Q: The target's binding site has a phenylalanine in the middle of it, on a helix, with histidines close by. The target is the PTS lactose/cellobiose transporter subunit IIA, and the binder is a small helical protein of 88 residues. What does the site look like to the starting design?
Target sequence: MSFQIITEAGTAKSDAMEALYAAKDGNYDLAKEKMKSANETIGKASHAHFEVIQKEAQGEQLEFKVLFLHAEDQLLTTQTLILLVEELIAVHKKIDSK
Starting binder sequence: SREEYEDLRRDVLQLMRQAVVAGQAALDALDAAPDDDDEGWTRAFAAYVRAEQNYVVLRRLIIVGDRFPESPAIQQAMRDYIDNVRSQ

Computed backbone of the complex, before any changes:
């Protein structure tokens, strides 16, 4: 599970950054395609992580290894990055619409 | 004191349960968002991220607090984060 989250967060981050670069070039169709891919990949990681959270909240004990904590932080930082990239793409669109 | 810590711990556990409820509602909304409603999807995702982050921080506060339950600095961090979550 931890390696899955790290890999998916990394992939989603790369796609989100490619989307931002596409938007900076005015290619909003490519930006939308890359953001869709990022959102799908981060969604999978987010669902996998939430299943662990639900089990913990129901009373299961988690083994807190450094790798798991690292995976959580990669996920949370990538989720935040995706939200910011979406706002930055919207800013570029607004500027270009003038 | 240990009694102060146990009160804070109880509040943290309650907020963790609330975060799970909010996270589930946000994931349900995210999964139900129509393909052409990008703003709806983003709102649901942002709500999920907030719930997930609250849960993770609260859990980590309990892990550290259980190790050092009478630390004034840790108890103050717990009070501060509890107040932050309640103000959302």
């Amino acid at each position: 599970m931890s390696f899955q989250i790290i890999t998916e967060a990394g992939t989603a981050k790369s796609d989100a950054m490619e989307a931002l670069y596409a938007a900076k070039d005015g290619n909003y169709d490519l930006a939308k395609e890359k953001m869709k891919s990022a959102n799908e990949t981060i969604g999978k990681a987010s669902h996998a992580h939430f299943e662990v959270i639900q089990k913990e909240a129901q009373g299961e004990q988690l083994e807190f290894k450094v790798l798991f904590l690292h995976a959580e932080d990669q996920l949370l930082t990538t989720q935040t990055l995706i939200l910011l990239v979406e706002e930055l793409i919207a800013v570029h669109k607004k500027i270009d619409s003038k | 004191s240990r009694e102060e810590y146990e009160d804070l711990r109880r509040d943290v556990l309650q907020l963790m349960r609330q975060a799970v409820v909010a996270g589930q509602a946000a994931l349900d909304a995210l999964d139900a968002a129509p393909d052409d409603d990008d703003e709806g999807w983003t709102r649901a995702f942002a709500a999920y991220v907030r719930a997930e982050q609250n849960y993770v921080v609260l859990r980590r506060l309990i892990i550290v607090g259980d190790r050092f339950p009478e630390s004034p600095a840790i108890q103050q961090a717990m009070r501060d984060y509890i107040d932050n979550v309640r103000s959302q």

A: That phenylalanine is the target's Phe50, and the binder's Gln24, Leu27 and Tyr48 all lie against it. To one side is a greasy patch that includes the target's Ile42 and Leu83, where the binder's Phe45 sits. To the other are the target's acids Glu56, Glu72 and Asp73, which face the binder's Arg59 and Arg60. Everything said here about structures and outcomes is computed, and none of it has been measured at the bench. Each trial is compared with the reference, meaning the best design so far, and the starting design is the first reference.

Q: Begin with Tyr48 on the binder's helix 2. What happens in the trial of Y48F, which removes only the hydroxyl?

A: The modelled interaction stays about as strong, so the reference keeps Tyr48. Tyrosine's side chain hydrogen-bonds to the backbone of the target's Ser46 and rests against Ser46 and Phe50. Phenylalanine loses that bond but keeps both neighbours, and a hydrogen bond from the binder's Asp31 to the target's His47 also goes. Presumably the ring's contact with Phe50 matters more here than the hydroxyl.

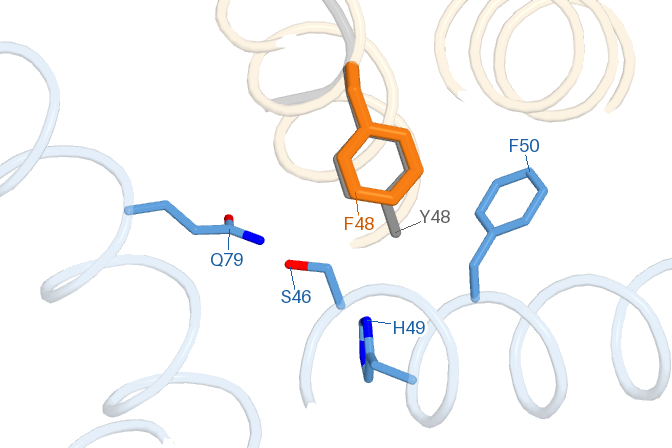
Close-up of Y48F with the target's Ser46, His49, Phe50 and Gln79; the old side chain is gray, the new one orange and the target's residues blue. Throughout, dashed lines are the polar contacts of just the one model drawn; some don't hold up in repeat predictions, and the text doesn't count them.

Q: Gly23 is on helix 1 and has no side chain. What does G23M do?

A: It makes the modelled interaction stronger, and Met23 is carried forward into the reference. Glycine makes only marginal contact with the target's Phe50. Methionine lies against both Phe50 and Ile53, and the binder's Val20 now touches Phe50 as well. The likely reason is simple: a long, greasy side chain covers greasy target surface that glycine leaves open.

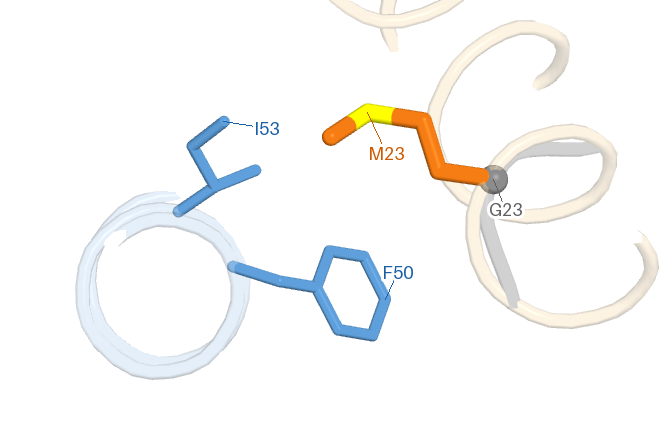
Close-up of G23M with the target's Phe50 and Ile53.

Q: Near the far end of helix 2 is Ile63. How does the larger, aromatic replacement I63F fare?

A: There is no real change in the modelled interaction, and Ile63 stays in the reference. Isoleucine rests against the target's Phe64, and phenylalanine does the same. Both are greasy, which may be all this spot asks for.

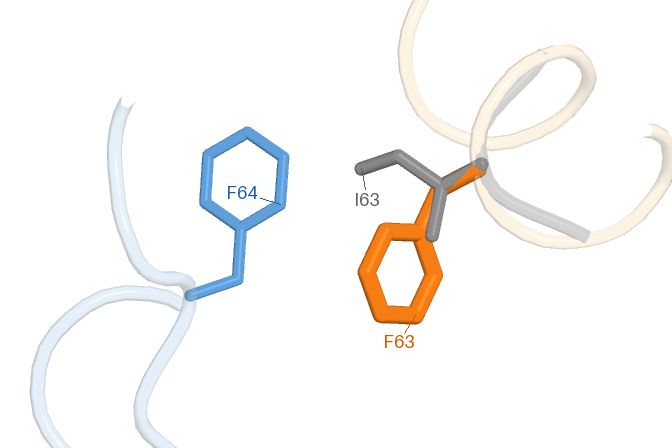
Close-up of I63F with the target's Phe64.

Q: Ser87 is on helix 3, almost at the end of the chain. Does S87A matter?

A: The modelled interaction holds level, and the reference keeps Ser87. Neither serine nor alanine has a lasting contact with the target, so a small change here has little to act on.

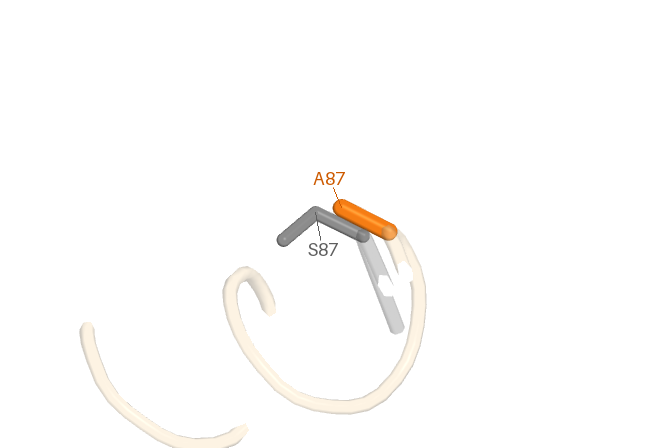
Close-up of S87A, with no target residue near enough to be drawn.

Q: Back on helix 2, what follows from V56H?

A: The modelled interaction gets weaker, so Val56 remains. In the reference, valine sits against the target's Glu72 and Leu76. Histidine keeps Leu76 but not Glu72, and the nearby salt bridge between the binder's Arg60 and Glu72 disappears too. Histidine is bulkier and more polar than valine, which probably suits this spot less well.

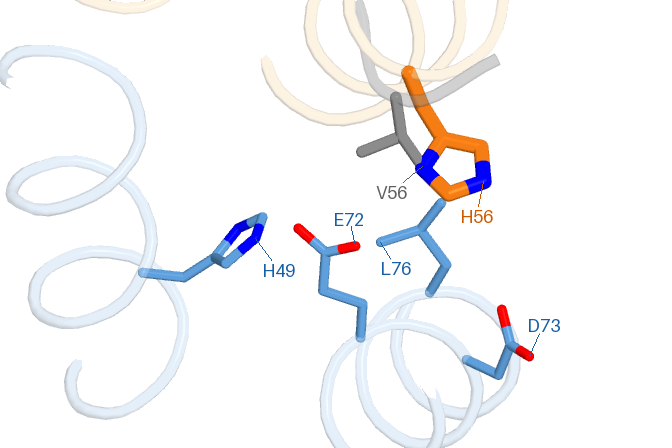
Close-up of V56H with the target's His49, Glu72, Asp73 and Leu76.

Q: One turn along helix 2 is Arg60. What if R60M swaps its charge for a neutral, greasy chain?

A: The modelled interaction becomes far weaker, and Arg60 stays. Arginine forms salt bridges with the target's Glu72 and Asp73. Methionine settles against nothing on the target, and the binder's Ile63 also loses its contact with Phe64. A neutral side chain cannot pair with two acids, which is the probable cause of so large a drop.

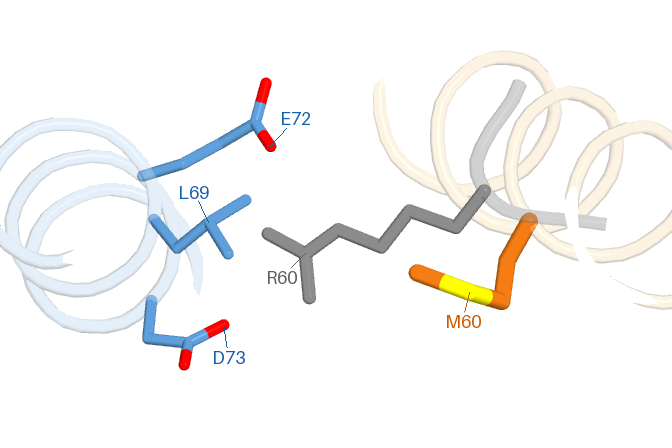
Close-up of R60M with the target's Leu69, Glu72 and Asp73.

Q: Tyr55 is on the same helix. How does Y55H turn out?

A: It leaves the modelled interaction weaker, so the reference still has Tyr55. Tyrosine touches the target's Ile53 and Glu56 and hydrogen-bonds to Glu56. Histidine keeps only the contact with Ile53. Its smaller ring may simply reach less of the target.

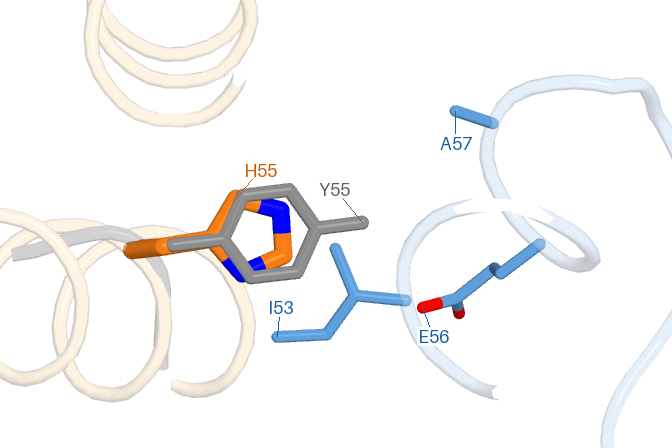
Close-up of Y55H with the target's Ile53, Glu56 and Ala57.

Q: On helix 1, Leu27 could be made aromatic with L27F. Does the prediction move?

A: Hardly: the modelled interaction is about as strong as before, and Leu27 is kept. Leucine rests on the target's His47 and Phe50, while phenylalanine reaches those two and Ser46. Against that gain, the binder's Val20 loses Phe50 and its Tyr48 loses the packing on Ser46. The new contacts may do no more than replace the old ones.

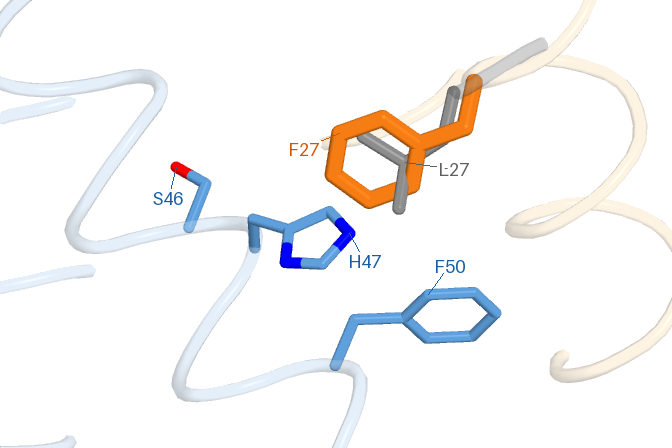
Close-up of L27F with the target's Ser46, His47 and Phe50.

Q: Ile63 comes up again, this time with the smaller replacement I63V. What is the result?

A: The modelled interaction is much the same, and the reference is left alone. Valine, like isoleucine, lies against the target's Phe64. As with phenylalanine at this position, a greasy side chain of a different size appears to serve equally well.

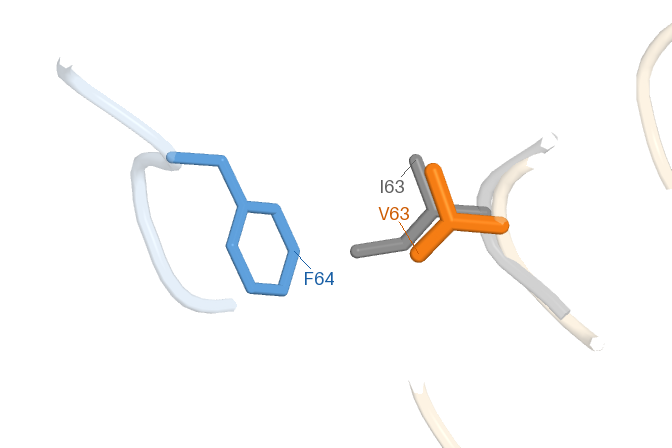
Close-up of I63V with the target's Phe64.

Q: Tyr48 also returns, now with a charged replacement, Y48D. What does that do?

A: It makes the modelled interaction far weaker, and Tyr48 stays. The aspartate has only slight contact with the target's Ser46 and Gln79, and it gives up Phe50 altogether. Nearby, the binder's Glu52 no longer rests on His49 or Leu76, although Phe45 picks up Ile82. A short, charged side chain is a poor partner for Phe50, which plausibly explains the gap between this replacement and phenylalanine.

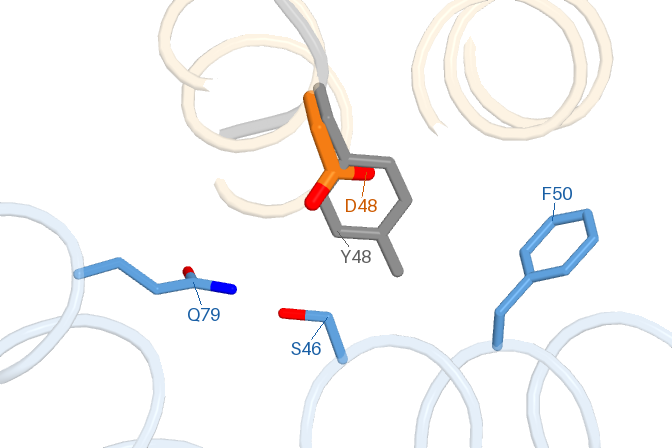
Close-up of Y48D with the target's Ser46, Phe50 and Gln79.

Q: The next trial joins two replacements, L27F/R60E, the second of which reverses a charge. What comes of the pair?

A: The modelled interaction gets weaker, and neither replacement is carried forward. Phe27 again touches the target's Ser46, His47 and Phe50. Glu60 has no lasting contact, so the salt bridges to Glu72 and Asp73 are gone. Since L27F alone makes little difference, the loss probably comes from R60E, which puts a negative charge near two others, though R60E is not tried alone.

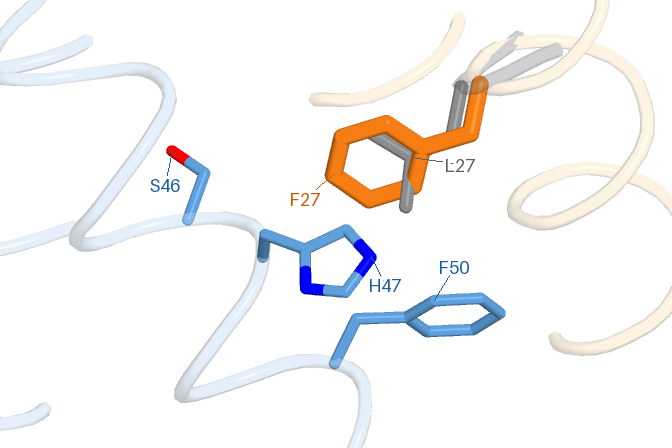
Close-up of the L27F part of L27F/R60E, with the target's Ser46, His47 and Phe50.

Q: Trp41 is near the start of helix 2. What does W41Y change?

A: Very little, as the modelled interaction comes out about even and Trp41 stays. Both tryptophan and tyrosine lie against the target's Asn39. The binder's Tyr48 loses its contact with Phe50, yet the prediction does not suffer for it. Perhaps either aromatic ring is enough beside Asn39.

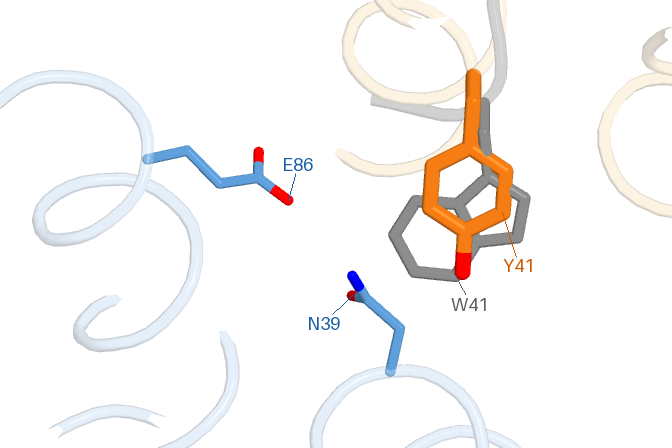
Close-up of W41Y with the target's Asn39 and Glu86.

Q: Val57 is on helix 2 beside Val56. What happens when V57A trims it?

A: The modelled interaction gets stronger, and Ala57 joins Met23 in the reference. Neither valine nor alanine has a steady contact with the target. The one change seen at the interface is a new hydrogen bond from the binder's Gln53 to the target's Thr80. The contacts do not show how the smaller side chain would bring that about, so the gain is only partly explained.

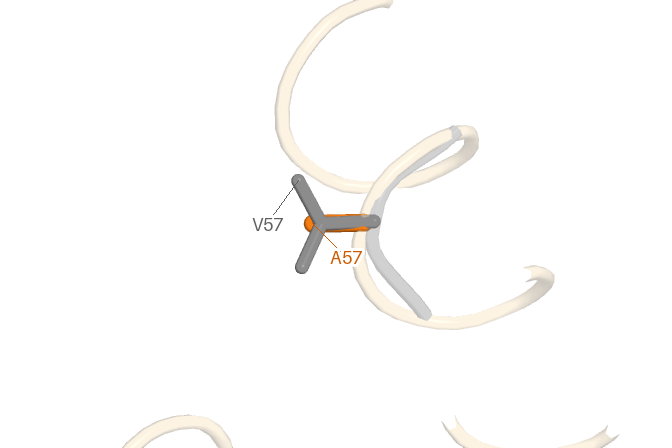
Close-up of V57A, with no target residue near enough to be drawn.

Q: Now two neighbours on helix 2 change together, V56L/R59K. Does the pair help or hurt?

A: It hurts: the modelled interaction is far weaker, and Val56 and Arg59 both stay. Leu56 keeps the target's Glu72 and Leu76 and adds His49. Lys59 keeps the salt bridges to Glu56 and Glu72 but loses arginine's packing against Glu56 and Phe64. Around them, the binder's Thr42 and Tyr55 lose packing on Glu86 and Glu56, and the bond from Gln53 to Thr80 breaks. The trial cannot say which replacement does the damage.

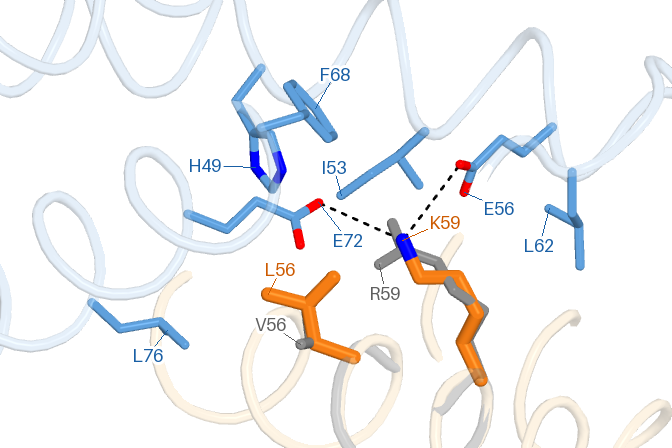
Close-up of V56L/R59K with the target's His49, Ile53, Glu56, Leu62, Phe68, Glu72 and Leu76.

Q: Phe45 sits in the greasy patch. What does F45Y, which adds a hydroxyl, do there?

A: The modelled interaction weakens, so Phe45 is kept. Phenylalanine touches the target's Ile42, Gln79 and Leu83, and tyrosine loses Ile42. Contacts made by the binder's Gln24, Leu27 and Thr42 with Gln54, His47 and Glu86 also go. A polar hydroxyl is probably unwelcome next to such greasy side chains.

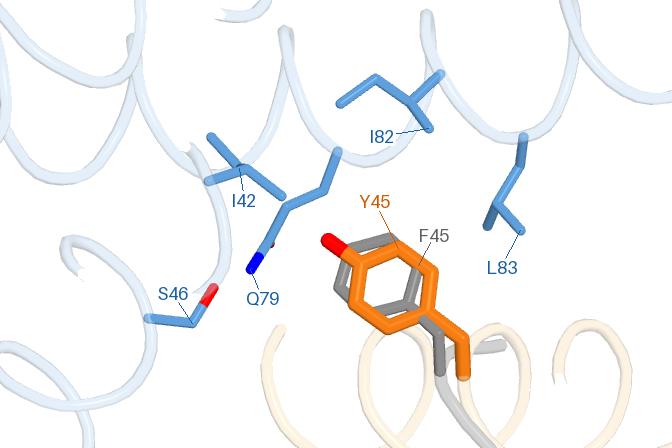
Close-up of F45Y with the target's Ile42, Ser46, Gln79, Ile82 and Leu83.

Q: And if Phe45 stays greasy but loses its ring, as in F45I?

A: Again the modelled interaction is weaker, and the reference does not change. Isoleucine holds on to the target's Leu83 but loses Ile42 and Gln79. The binder's Ala46 also comes away from Leu83, and Leu27 and Thr42 lose contacts too. Isoleucine is smaller than phenylalanine and likely fills less of the patch.

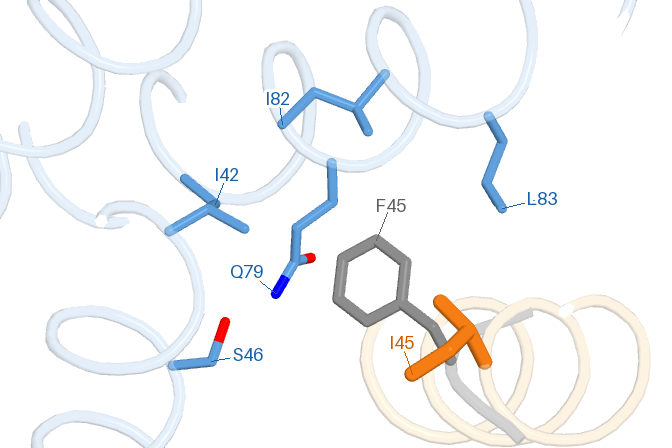
Close-up of F45I with the target's Ile42, Ser46, Gln79, Ile82 and Leu83.

Q: Another pair on helix 2 is W41F/V56M. Where does it land?

A: It gives a weaker modelled interaction, and both original residues remain. Phe41 still lies against the target's Asn39. Met56 gains His49 but gives up Leu76, which the binder's Glu52 loses as well, and the hydrogen bond from Gln53 to Thr80 is missing. The contacts point towards position 56, but neither replacement is tried alone, so the blame stays unassigned.

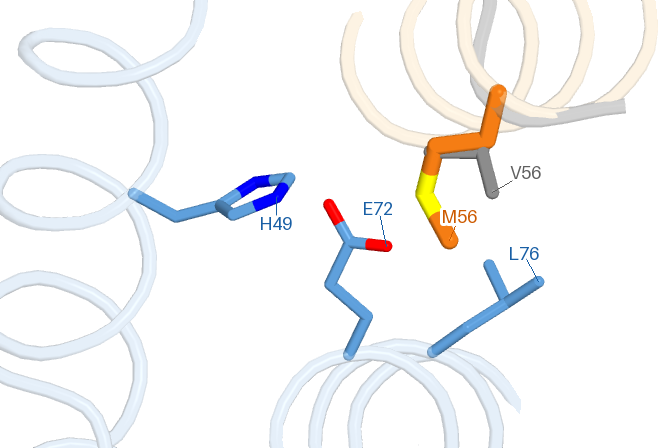
Close-up of the V56M part of W41F/V56M, with the target's His49, Glu72 and Leu76.

Q: F45Y returns with a partner in F45Y/A46Q. Does the company change anything?

A: The modelled interaction is still weaker than the reference, which keeps Phe45 and Ala46. Tyr45 misses the target's Ile42, as it does alone, while Gln46 rests on Leu83 just as alanine does. The binder's Thr42 loses its contacts with Glu86, and Leu27 loses His47. F45Y is enough by itself to weaken the prediction, so what A46Q adds is unclear.

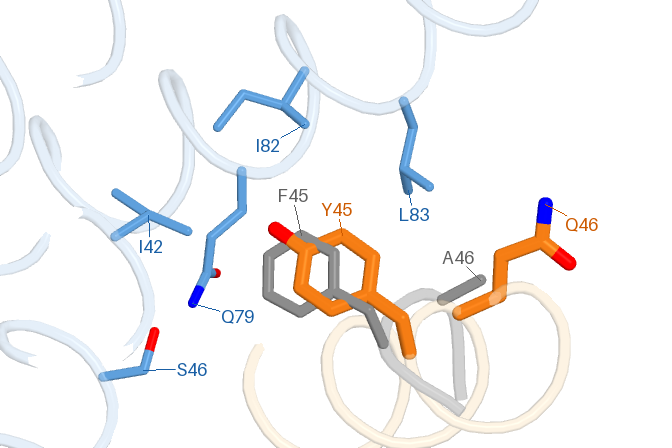
Close-up of F45Y/A46Q with the target's Ile42, Ser46, Gln79, Ile82 and Leu83.

Q: Two residues that face Phe50 change together in L27M/Y48F. What is the outcome?

A: The modelled interaction gets stronger, and both replacements are carried forward. Met27 touches the target's His47 and Phe50, as leucine does. Phe48 keeps Ser46 and Phe50 without tyrosine's hydrogen bond, and the binder's Val20 loses Phe50. Y48F alone makes little difference in the starting design, and L27M is not tried alone, so the gain belongs to the pair. The listed contacts do not explain it.

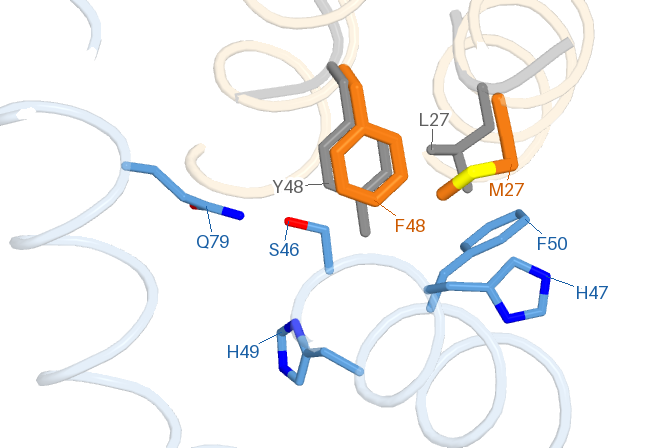
Close-up of L27M/Y48F with the target's Ser46, His47, His49, Phe50 and Gln79.

Q: Which design is the overall best, and how far has it come?

A: It is the one just described, which differs from the start by G23M, L27M, Y48F and V57A. Its modelled interaction is far stronger than the starting design's, and the model is confident of the interface.
Final binder sequence: SREEYEDLRRDVLQLMRQAVVAMQAAMDALDAAPDDDDEGWTRAFAAFVRAEQNYVALRRLIIVGDRFPESPAIQQAMRDYIDNVRSQ

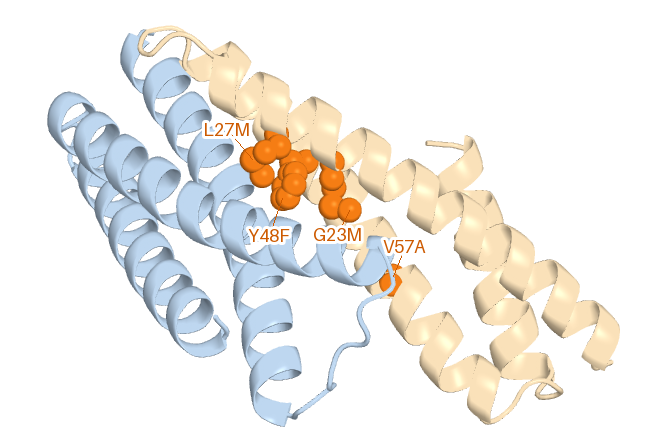
The whole final complex, with the target in pale blue, the binder in pale orange and the side chains that differ from the start shown as orange spheres.

Q: What, then, does this target want from a binder?

A: Around the target's Phe50, the predictions favor greasy side chains. Methionine at binder position 23 beats glycine. Position 27 accepts leucine or phenylalanine, and methionine does well there alongside Phe48. Position 48 takes either tyrosine or phenylalanine, but aspartate is to be avoided.

By the target's Ile42 and Leu83, position 45 should stay phenylalanine, since both tyrosine and isoleucine weaken the prediction. Against the target's acids, position 60 needs arginine's positive charge: methionine there is very costly, and glutamate is probably harmful too. Arg59 also pairs with acids, and lysine may be a poor substitute, although it is tried only together with V56L. Tyrosine is preferred to histidine at position 55. Valine is the safest choice at 56, where histidine weakens the prediction and the larger leucine and methionine appear only in pairs that do worse.

Other positions are more forgiving. Position 63 accepts isoleucine, valine or phenylalanine against the target's Phe64, and position 41 accepts tryptophan or tyrosine beside Asn39. Alanine is favored at 57 even though it does not touch the target, a reminder that contacts do not account for everything.